A proline in a helix, flanked by histidines, a leucine and alanines, marked the centre of the binding site on this target, an antibiotic biosynthesis monooxygenase from a Chloroflexota bacterium.

Target sequence: MAEVAIVRRVFLLPGREADALAWLHHTEPLRRAAGQTRQFVVRGLIDSHEYQWIQFWRSYEAYDTWRRGPTRADLNDQRGRFMTHEPTRAYDVVE

Starting 63-residue minibinder: DEEKKEIIEKIIKRLERMQKMKSKKAQQYASLLKMFGKAGLIKILRNMTLEQLRNLYRLIMSQ

Here is the predicted structure of the unmutated complex.
Amino acid sequence: MAEVAIVRRVFLLPGREADALAWLHHTEPLRRAAGQTRQFVVRGLIDSHEYQWIQFWRSYEAYDTWRRGPTRADLNDQRGRFMTHEPTRAYDVVE
Amino acid sequence: DEEKKEIIEKIIKRLERMQKMKSKKAQQYASLLKMFGKAGLIKILRNMTLEQLRNLYRLIMSQ
Repeated sequence: MAEVAIVRRVFLLPGREADALAWLHHTEPLRRAAGQTRQFVVRGLIDSHEYQWIQFWRSYEAYDTWRRGPTRADLNDQRGRFMTHEPTRAYDVVE
Repeated sequence: DEEKKEIIEKIIKRLERMQKMKSKKAQQYASLLKMFGKAGLIKILRNMTLEQLRNLYRLIMSQ
């Protein structure tokens, strides 16, 4: 129902930044099929190895279904080769 | 499930055609084949729900 933002701080491994960014971009269609509406990847100005991966989902329920599902698990097996990450934070979109 | 198998086959065939298209969106979708390989991508698609597969199919066919 209500759009949500799912935010995760990620650290791209040195020497793998291009591969990590490509992975984030090219896997987006699978998340879109599950209910992601947009994503942005922003890089820290102070620590250039720090990124925020900002996803918008049509509902928390769609995100939660994706989060618990086997497709995400399959993708995460590959993702660990390129980056580490902090726990996800979730927000309602108010505007 | 026979419907899932049919949709997965259609998705793969469309992505193979999209590899030859010039648009940025077509290349984004087709990159799934390069990234996972055909067999690897089929494995991923089998783990998706039927609703998710239908949504993916609609997305790629709108290109």

Binder helices 2 and 4 met at that proline, target P29, while helix 3 reached target P70 and D74. Each design mutated the template, meaning the best binder so far, and all mutations refer to binder residues. Structures and binding effects alike were computational judgements of a predicted interface, not measurements.

## Design 1

F36V/I44T shortened a helix 2 phenylalanine lying against target T27, L75 and Q78, and a helix 3 isoleucine grazing target L30, T71, D74 and L75. Predicted binding worsened greatly. No reliable pose emerged, possibly because too much nonpolar surface had been removed.

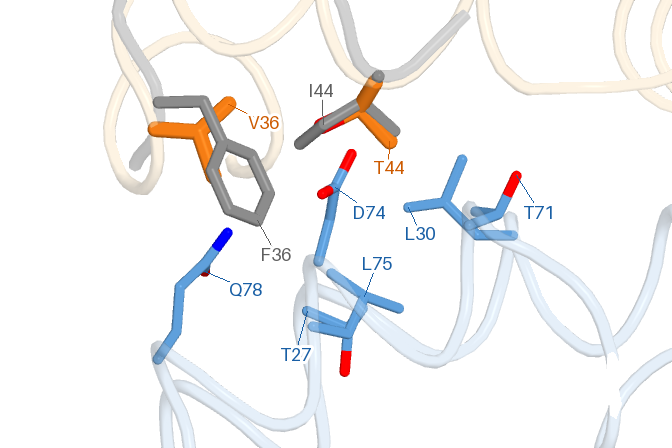
F36V/I44T near target L30, L75 and Q78, with old side chains gray, new ones orange and target residues blue. The close-ups each come from a single predicted structure, whose polar contacts are dashed; some don't hold up in repeat predictions, and the text doesn't count them.

## Design 2

Y29Q/N47D/L59R replaced a ring on target P29, a hydrogen-bond partner of target D74 and a leucine against target R32 and A33. Predicted affinity stood below the template's. Q29 lost contact, while D47 approached target D74 and R59 approached target R32, suggesting that like-charge repulsion contributed.

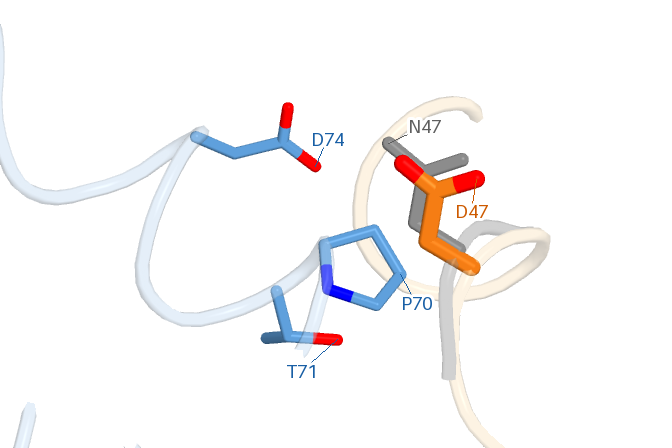
N47D with target P70, T71 and D74.

## Design 3

E2K/I44V/L59Q changed a helix 1 residue outside the interface, the lightly engaged I44 and the leucine on target R32 and A33. The binder was predicted to be about equally good. Q59 stayed against target R32 and hydrogen-bonded to the P29 backbone, perhaps offsetting lost packing on A33.

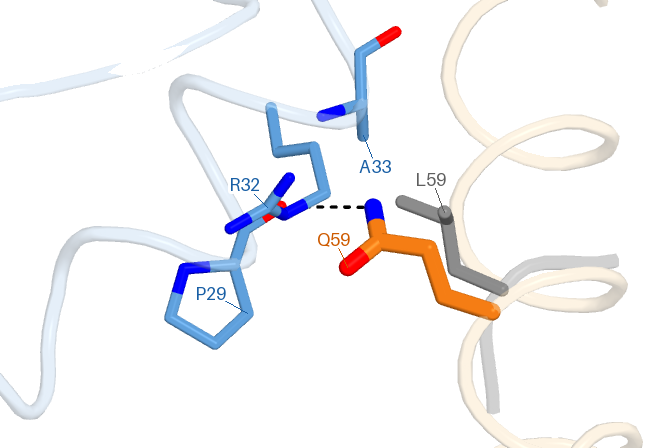
L59Q with target P29, R32 and A33.

## Design 4

In L32F/L45A/Q52P, the original residues had rested on target L30, brushed L30 and contacted A34, respectively. The modelled complex was greatly destabilized and had no dependable pose. Crowding by phenylalanine, a cavity left by alanine and proline's disruption of helix 4 were all plausible causes.

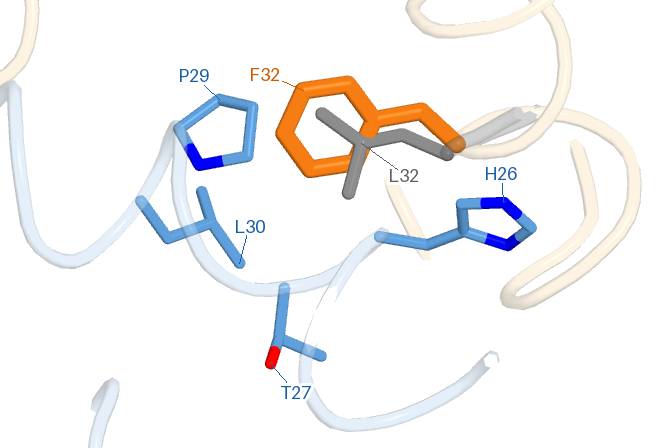
L32F with target H26, T27, P29 and L30.

## Design 5

S31G/L59Q/I60Q altered a serine against target H26, the leucine on target R32 and A33, and an isoleucine without lasting target contact. Computed affinity turned out much higher, and this became the template. Binder Q28 gained a backbone hydrogen bond to target H26, binder L32 reached the same histidine, and Q59 bonded to the target backbone at P29 and A33. Glycine may have let helix 2 settle closer, although no mutation was isolated.

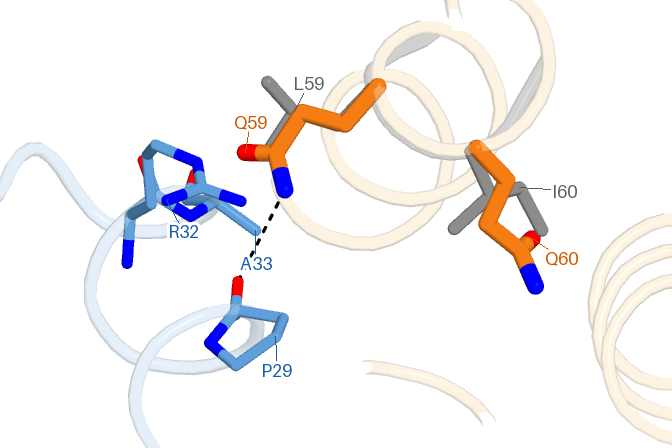
L59Q/I60Q with target P29, R32 and A33.

## Design 6

G31K/Q52V/L56W replaced the glycine skimming target H26 and two helix 4 residues covering target P29, A33 and A34. It seemed to hurt predicted binding severely. The binder could not be placed reliably; lysine and tryptophan may have been too large for these close-fitting positions.

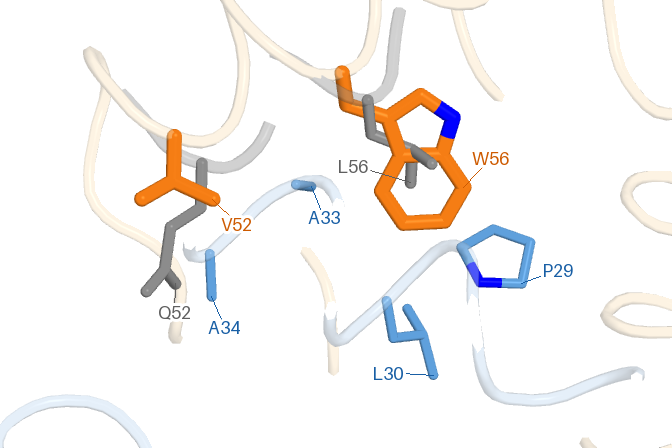
Q52V/L56W with target P29, L30, A33 and A34.

## Design 7

M35V/I44V trimmed a methionine on target W23 and H26 and an isoleucine now on target D74 and L75. Predicted binding held about steady. V35 traded its ring contacts for a backbone hydrogen bond to target Q78, and V44 still met target D74, suggesting some tolerance at both positions. Neither mutation was kept.

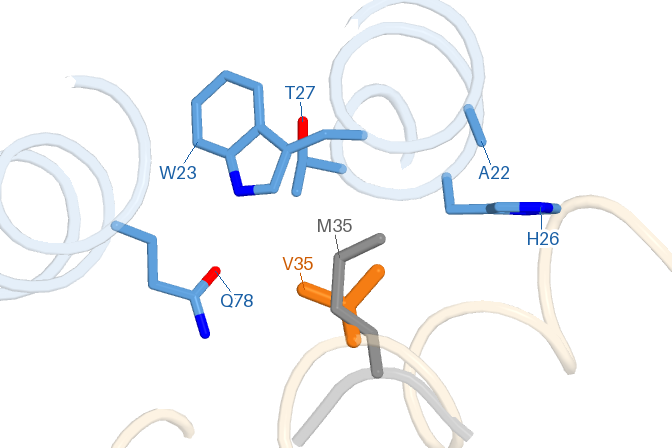
M35V with target W23, H26 and Q78.

## Design 8

Q28N/I44V paired the same trim beside target D74 and L75 with shortening of Q28, which hydrogen-bonded to target H25, H26 and E28 and touched P29. Predicted affinity stood far below the template's. N28 engaged only target H25. Since I44V had appeared in two neutral designs, the amide's shorter reach was the likelier cause.

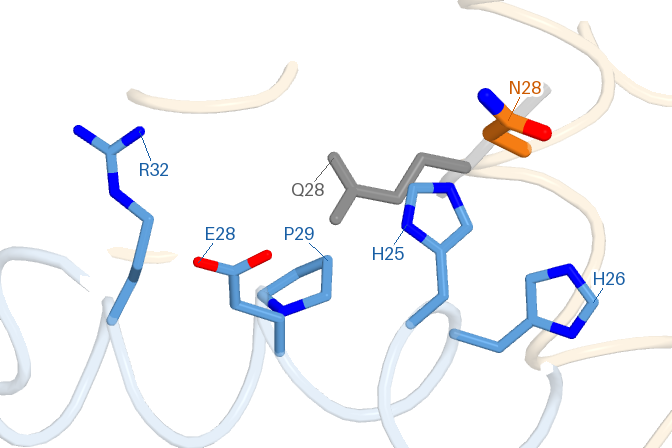
Q28N with target H25, H26, E28 and P29.

## Design 9

K25E/G31S reversed a positive charge near target R32 and restored serine where glycine grazed target H26. This left a weaker predicted binder. E25 found no stable partner. S31 contacted target H26, but binder Q28 and L32 lost their links to it, consistent with serine acting as a spacer.

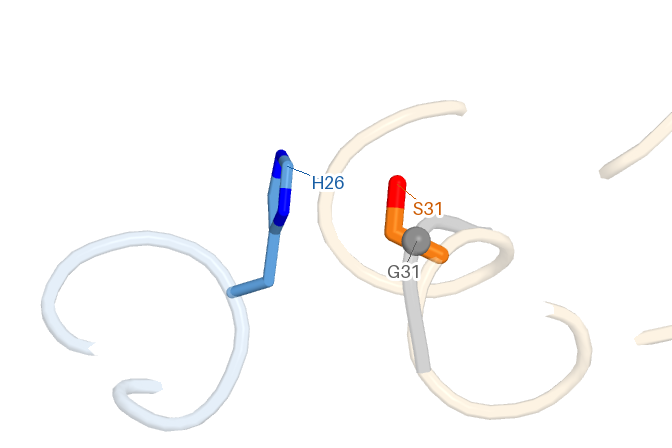
G31S with target H26.

## Design 10

Y29N/L32D/Q52Y exchanged the tyrosine on target P29, the leucine on target H26 and L30, and the glutamine on target A34. The mutations strongly destabilized the modelled complex, leaving its pose uncertain. A carboxylate facing nonpolar L30 was probably costly, though the other changes could have contributed.

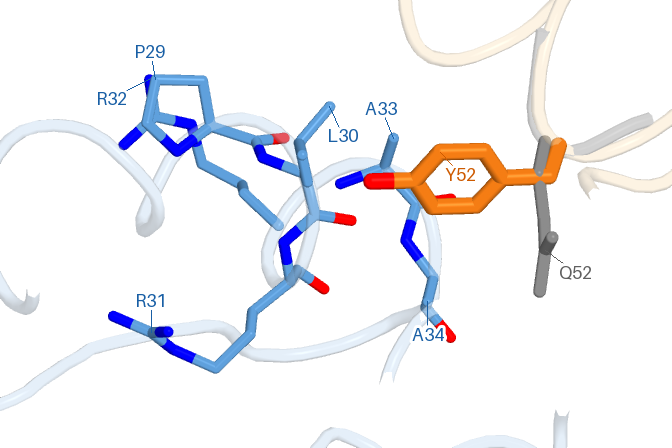
Q52Y, overlaid on the earlier design's pose, with target L30, A33 and A34.

## Design 11

Y29L/M48Q changed the ring on target P29 and a loop methionine touching target L30 and T71. Computed affinity came out lower. L29 still met target P29, whereas Q48 kept only T71, and binder Q60 took over contacts from Q59. Either the lost ring or a polar amide near target L30 might have been responsible.

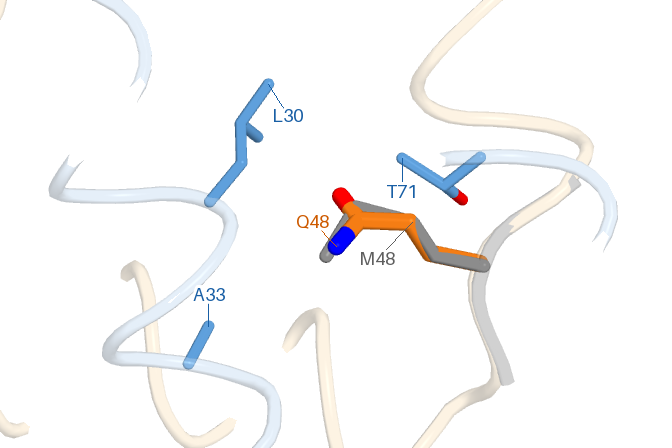
M48Q with target L30, A33 and T71.

## Design 12

Q28I/M35R replaced the glutamine bonded to target H25, H26 and E28, and the methionine on target W23 and H26. Predicted binding appeared to suffer badly. R35 retained both ring contacts and hydrogen-bonded to H26, but I28 merely brushed target H25 and P29, pointing to the loss of glutamine's polar network.

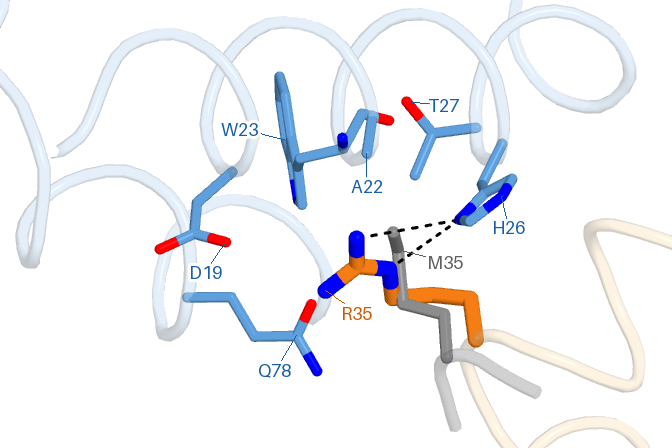
M35R with target A22, W23 and H26.

## Design 13

Q27E/L32K introduced charges at a glutamine grazing target H26 and the leucine against target H26 and L30. Predicted binding worsened sharply. E27 made no lasting contact, and K32 formed a salt bridge with target E28 while lying near like-charged R32. Binder Q28 lost target H25, suggesting that helix 2 had shifted.

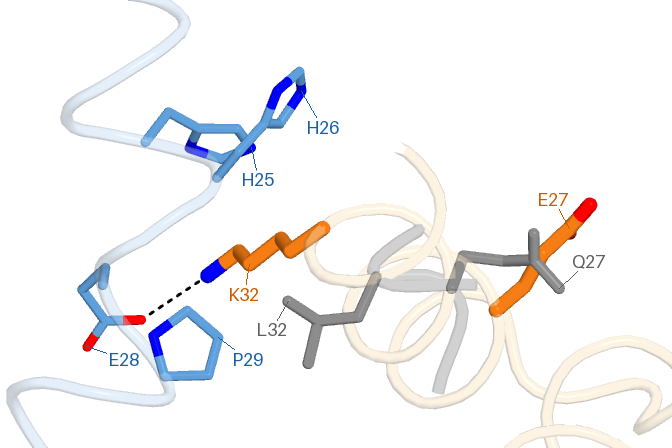
Q27E/L32K with target H25, H26, E28 and P29, the old binder overlaid on the new pose.

## Design 14

Y29R/L32F/K43Q altered the tyrosine on target P29, the leucine on target H26 and L30, and a lysine with no regular target partner. Expected affinity fell far below the template's, and no trustworthy pose was found. Both designs containing L32F had behaved this way, which implicated its bulk without isolating it.

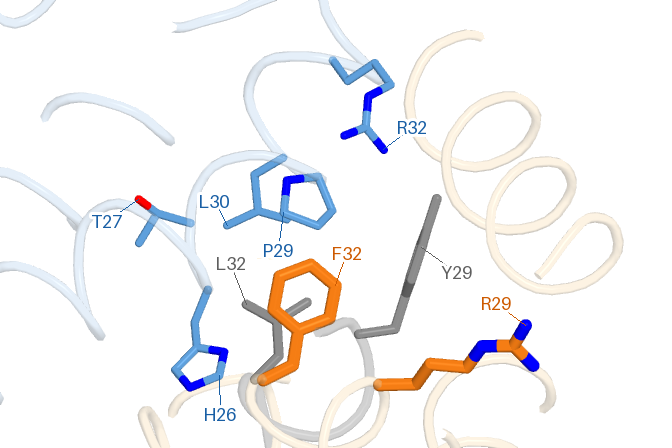
Y29R/L32F with target H26, P29, L30 and R32.

## Design 15

Q28D/G31S changed the glutamine linking target H25, H26 and E28, and the glycine beside H26. The result was a much weaker predicted binder. D28 bonded to target H25 and H26 but missed E28 and P29, and binder L32 lost H26. A short acid probably could not replace glutamine beside a glutamate, and serine may have added to the cost.

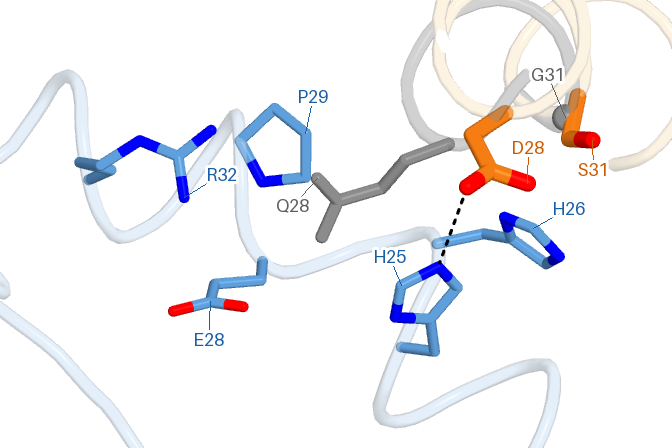
Q28D/G31S with target H25, H26, E28 and P29.

## Design 16

Q27M/F36D/N47Q replaced a glutamine skimming target H26, the ring on target T27, L75 and Q78, and the asparagine bonded to target D74. The predicted complex was heavily destabilized. D36 hydrogen-bonded to target Q78 and formed a salt bridge with R81, while Q47 exchanged D74 for a backbone bond to T71. These polar gains apparently did not repay the lost contacts.

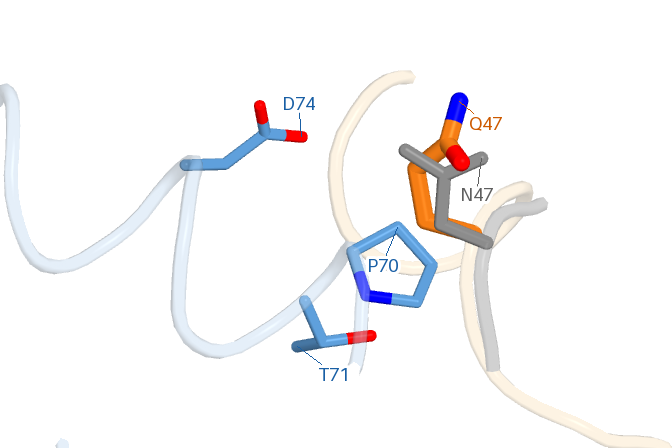
N47Q with target P70, T71 and D74.

## Design 17

M48G/Q59L removed the loop side chain on target L30 and T71, and the amide bonded to the target backbone at P29 and A33. Computed affinity turned out higher, and this became the template. G48 only grazed target T71, and L59 lay against target R32 and A33. The contacts did not explain the gain; glycine may have relaxed the loop.

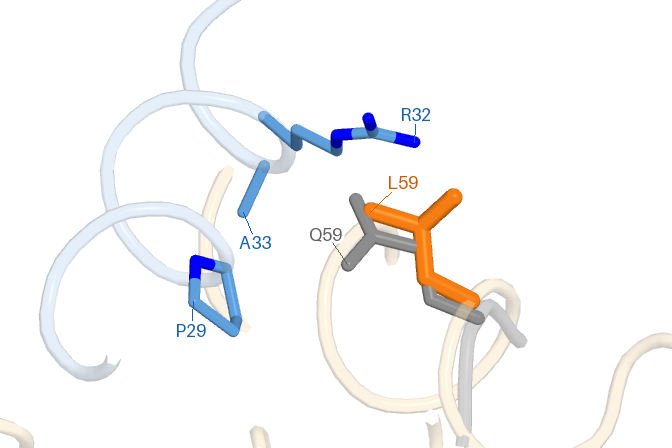
Q59L with target P29, R32 and A33.

## Design 18

Q27R/L45I/L59S changed two residues lightly touching target H26 and L30, respectively, and the leucine on target R32 and A33. It seemed to hurt predicted binding. R27 and I45 remained marginal, S59 lost contact, and binder I44 and N47 lost interactions with target D74. Serine was probably too small to cover leucine's patch.

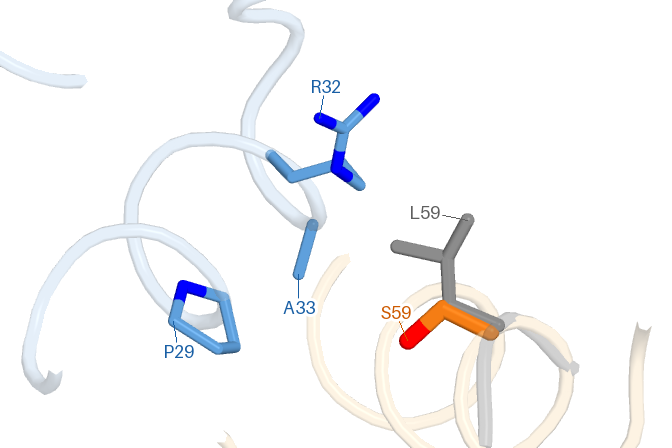
L59S with target P29, R32 and A33.

## Final design and site preferences

Design 17 was the best overall. It differed from the start by S31G/M48G/I60Q and had a confidently modelled interface with far better predicted binding.

Final sequence: DEEKKEIIEKIIKRLERMQKMKSKKAQQYAGLLKMFGKAGLIKILRNGTLEQLRNLYRLQMSQ

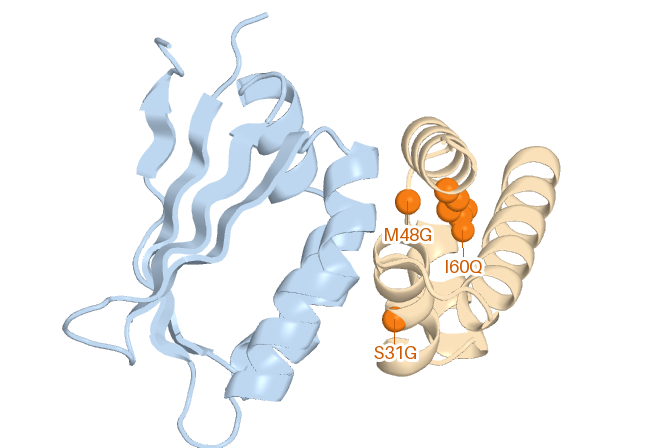
The final complex, with the target pale blue, the binder pale orange and side chains differing from the start as orange spheres.

The predictions favored an interface carried by binder helix 2, although every preference was inferred from combined mutations. Q28 supplied a long, neutral amide beside target H25 and E28, Y29 covered target P29, and G31 left room for target H26. L32 offered a medium aliphatic side chain to target L30, and F36 a large nonpolar ring to target T27, L75 and Q78.

Elsewhere, they favored neutral N47 opposite target D74, and loop G48 together with L59. Binder Q52, N55, L56 and L59 covered the target surface around A33, with N55 bonding to its backbone. Binder positions 35 and 44 tolerated valine, and 59 tolerated glutamine.

The predictions disfavored designs that shortened Q28 or removed its amide, put charge or extra bulk at 32, shrank F36, restored a side chain at 31, or added like charges beside target R32 and D74. New salt bridges did not rescue designs that gave up the central nonpolar contacts.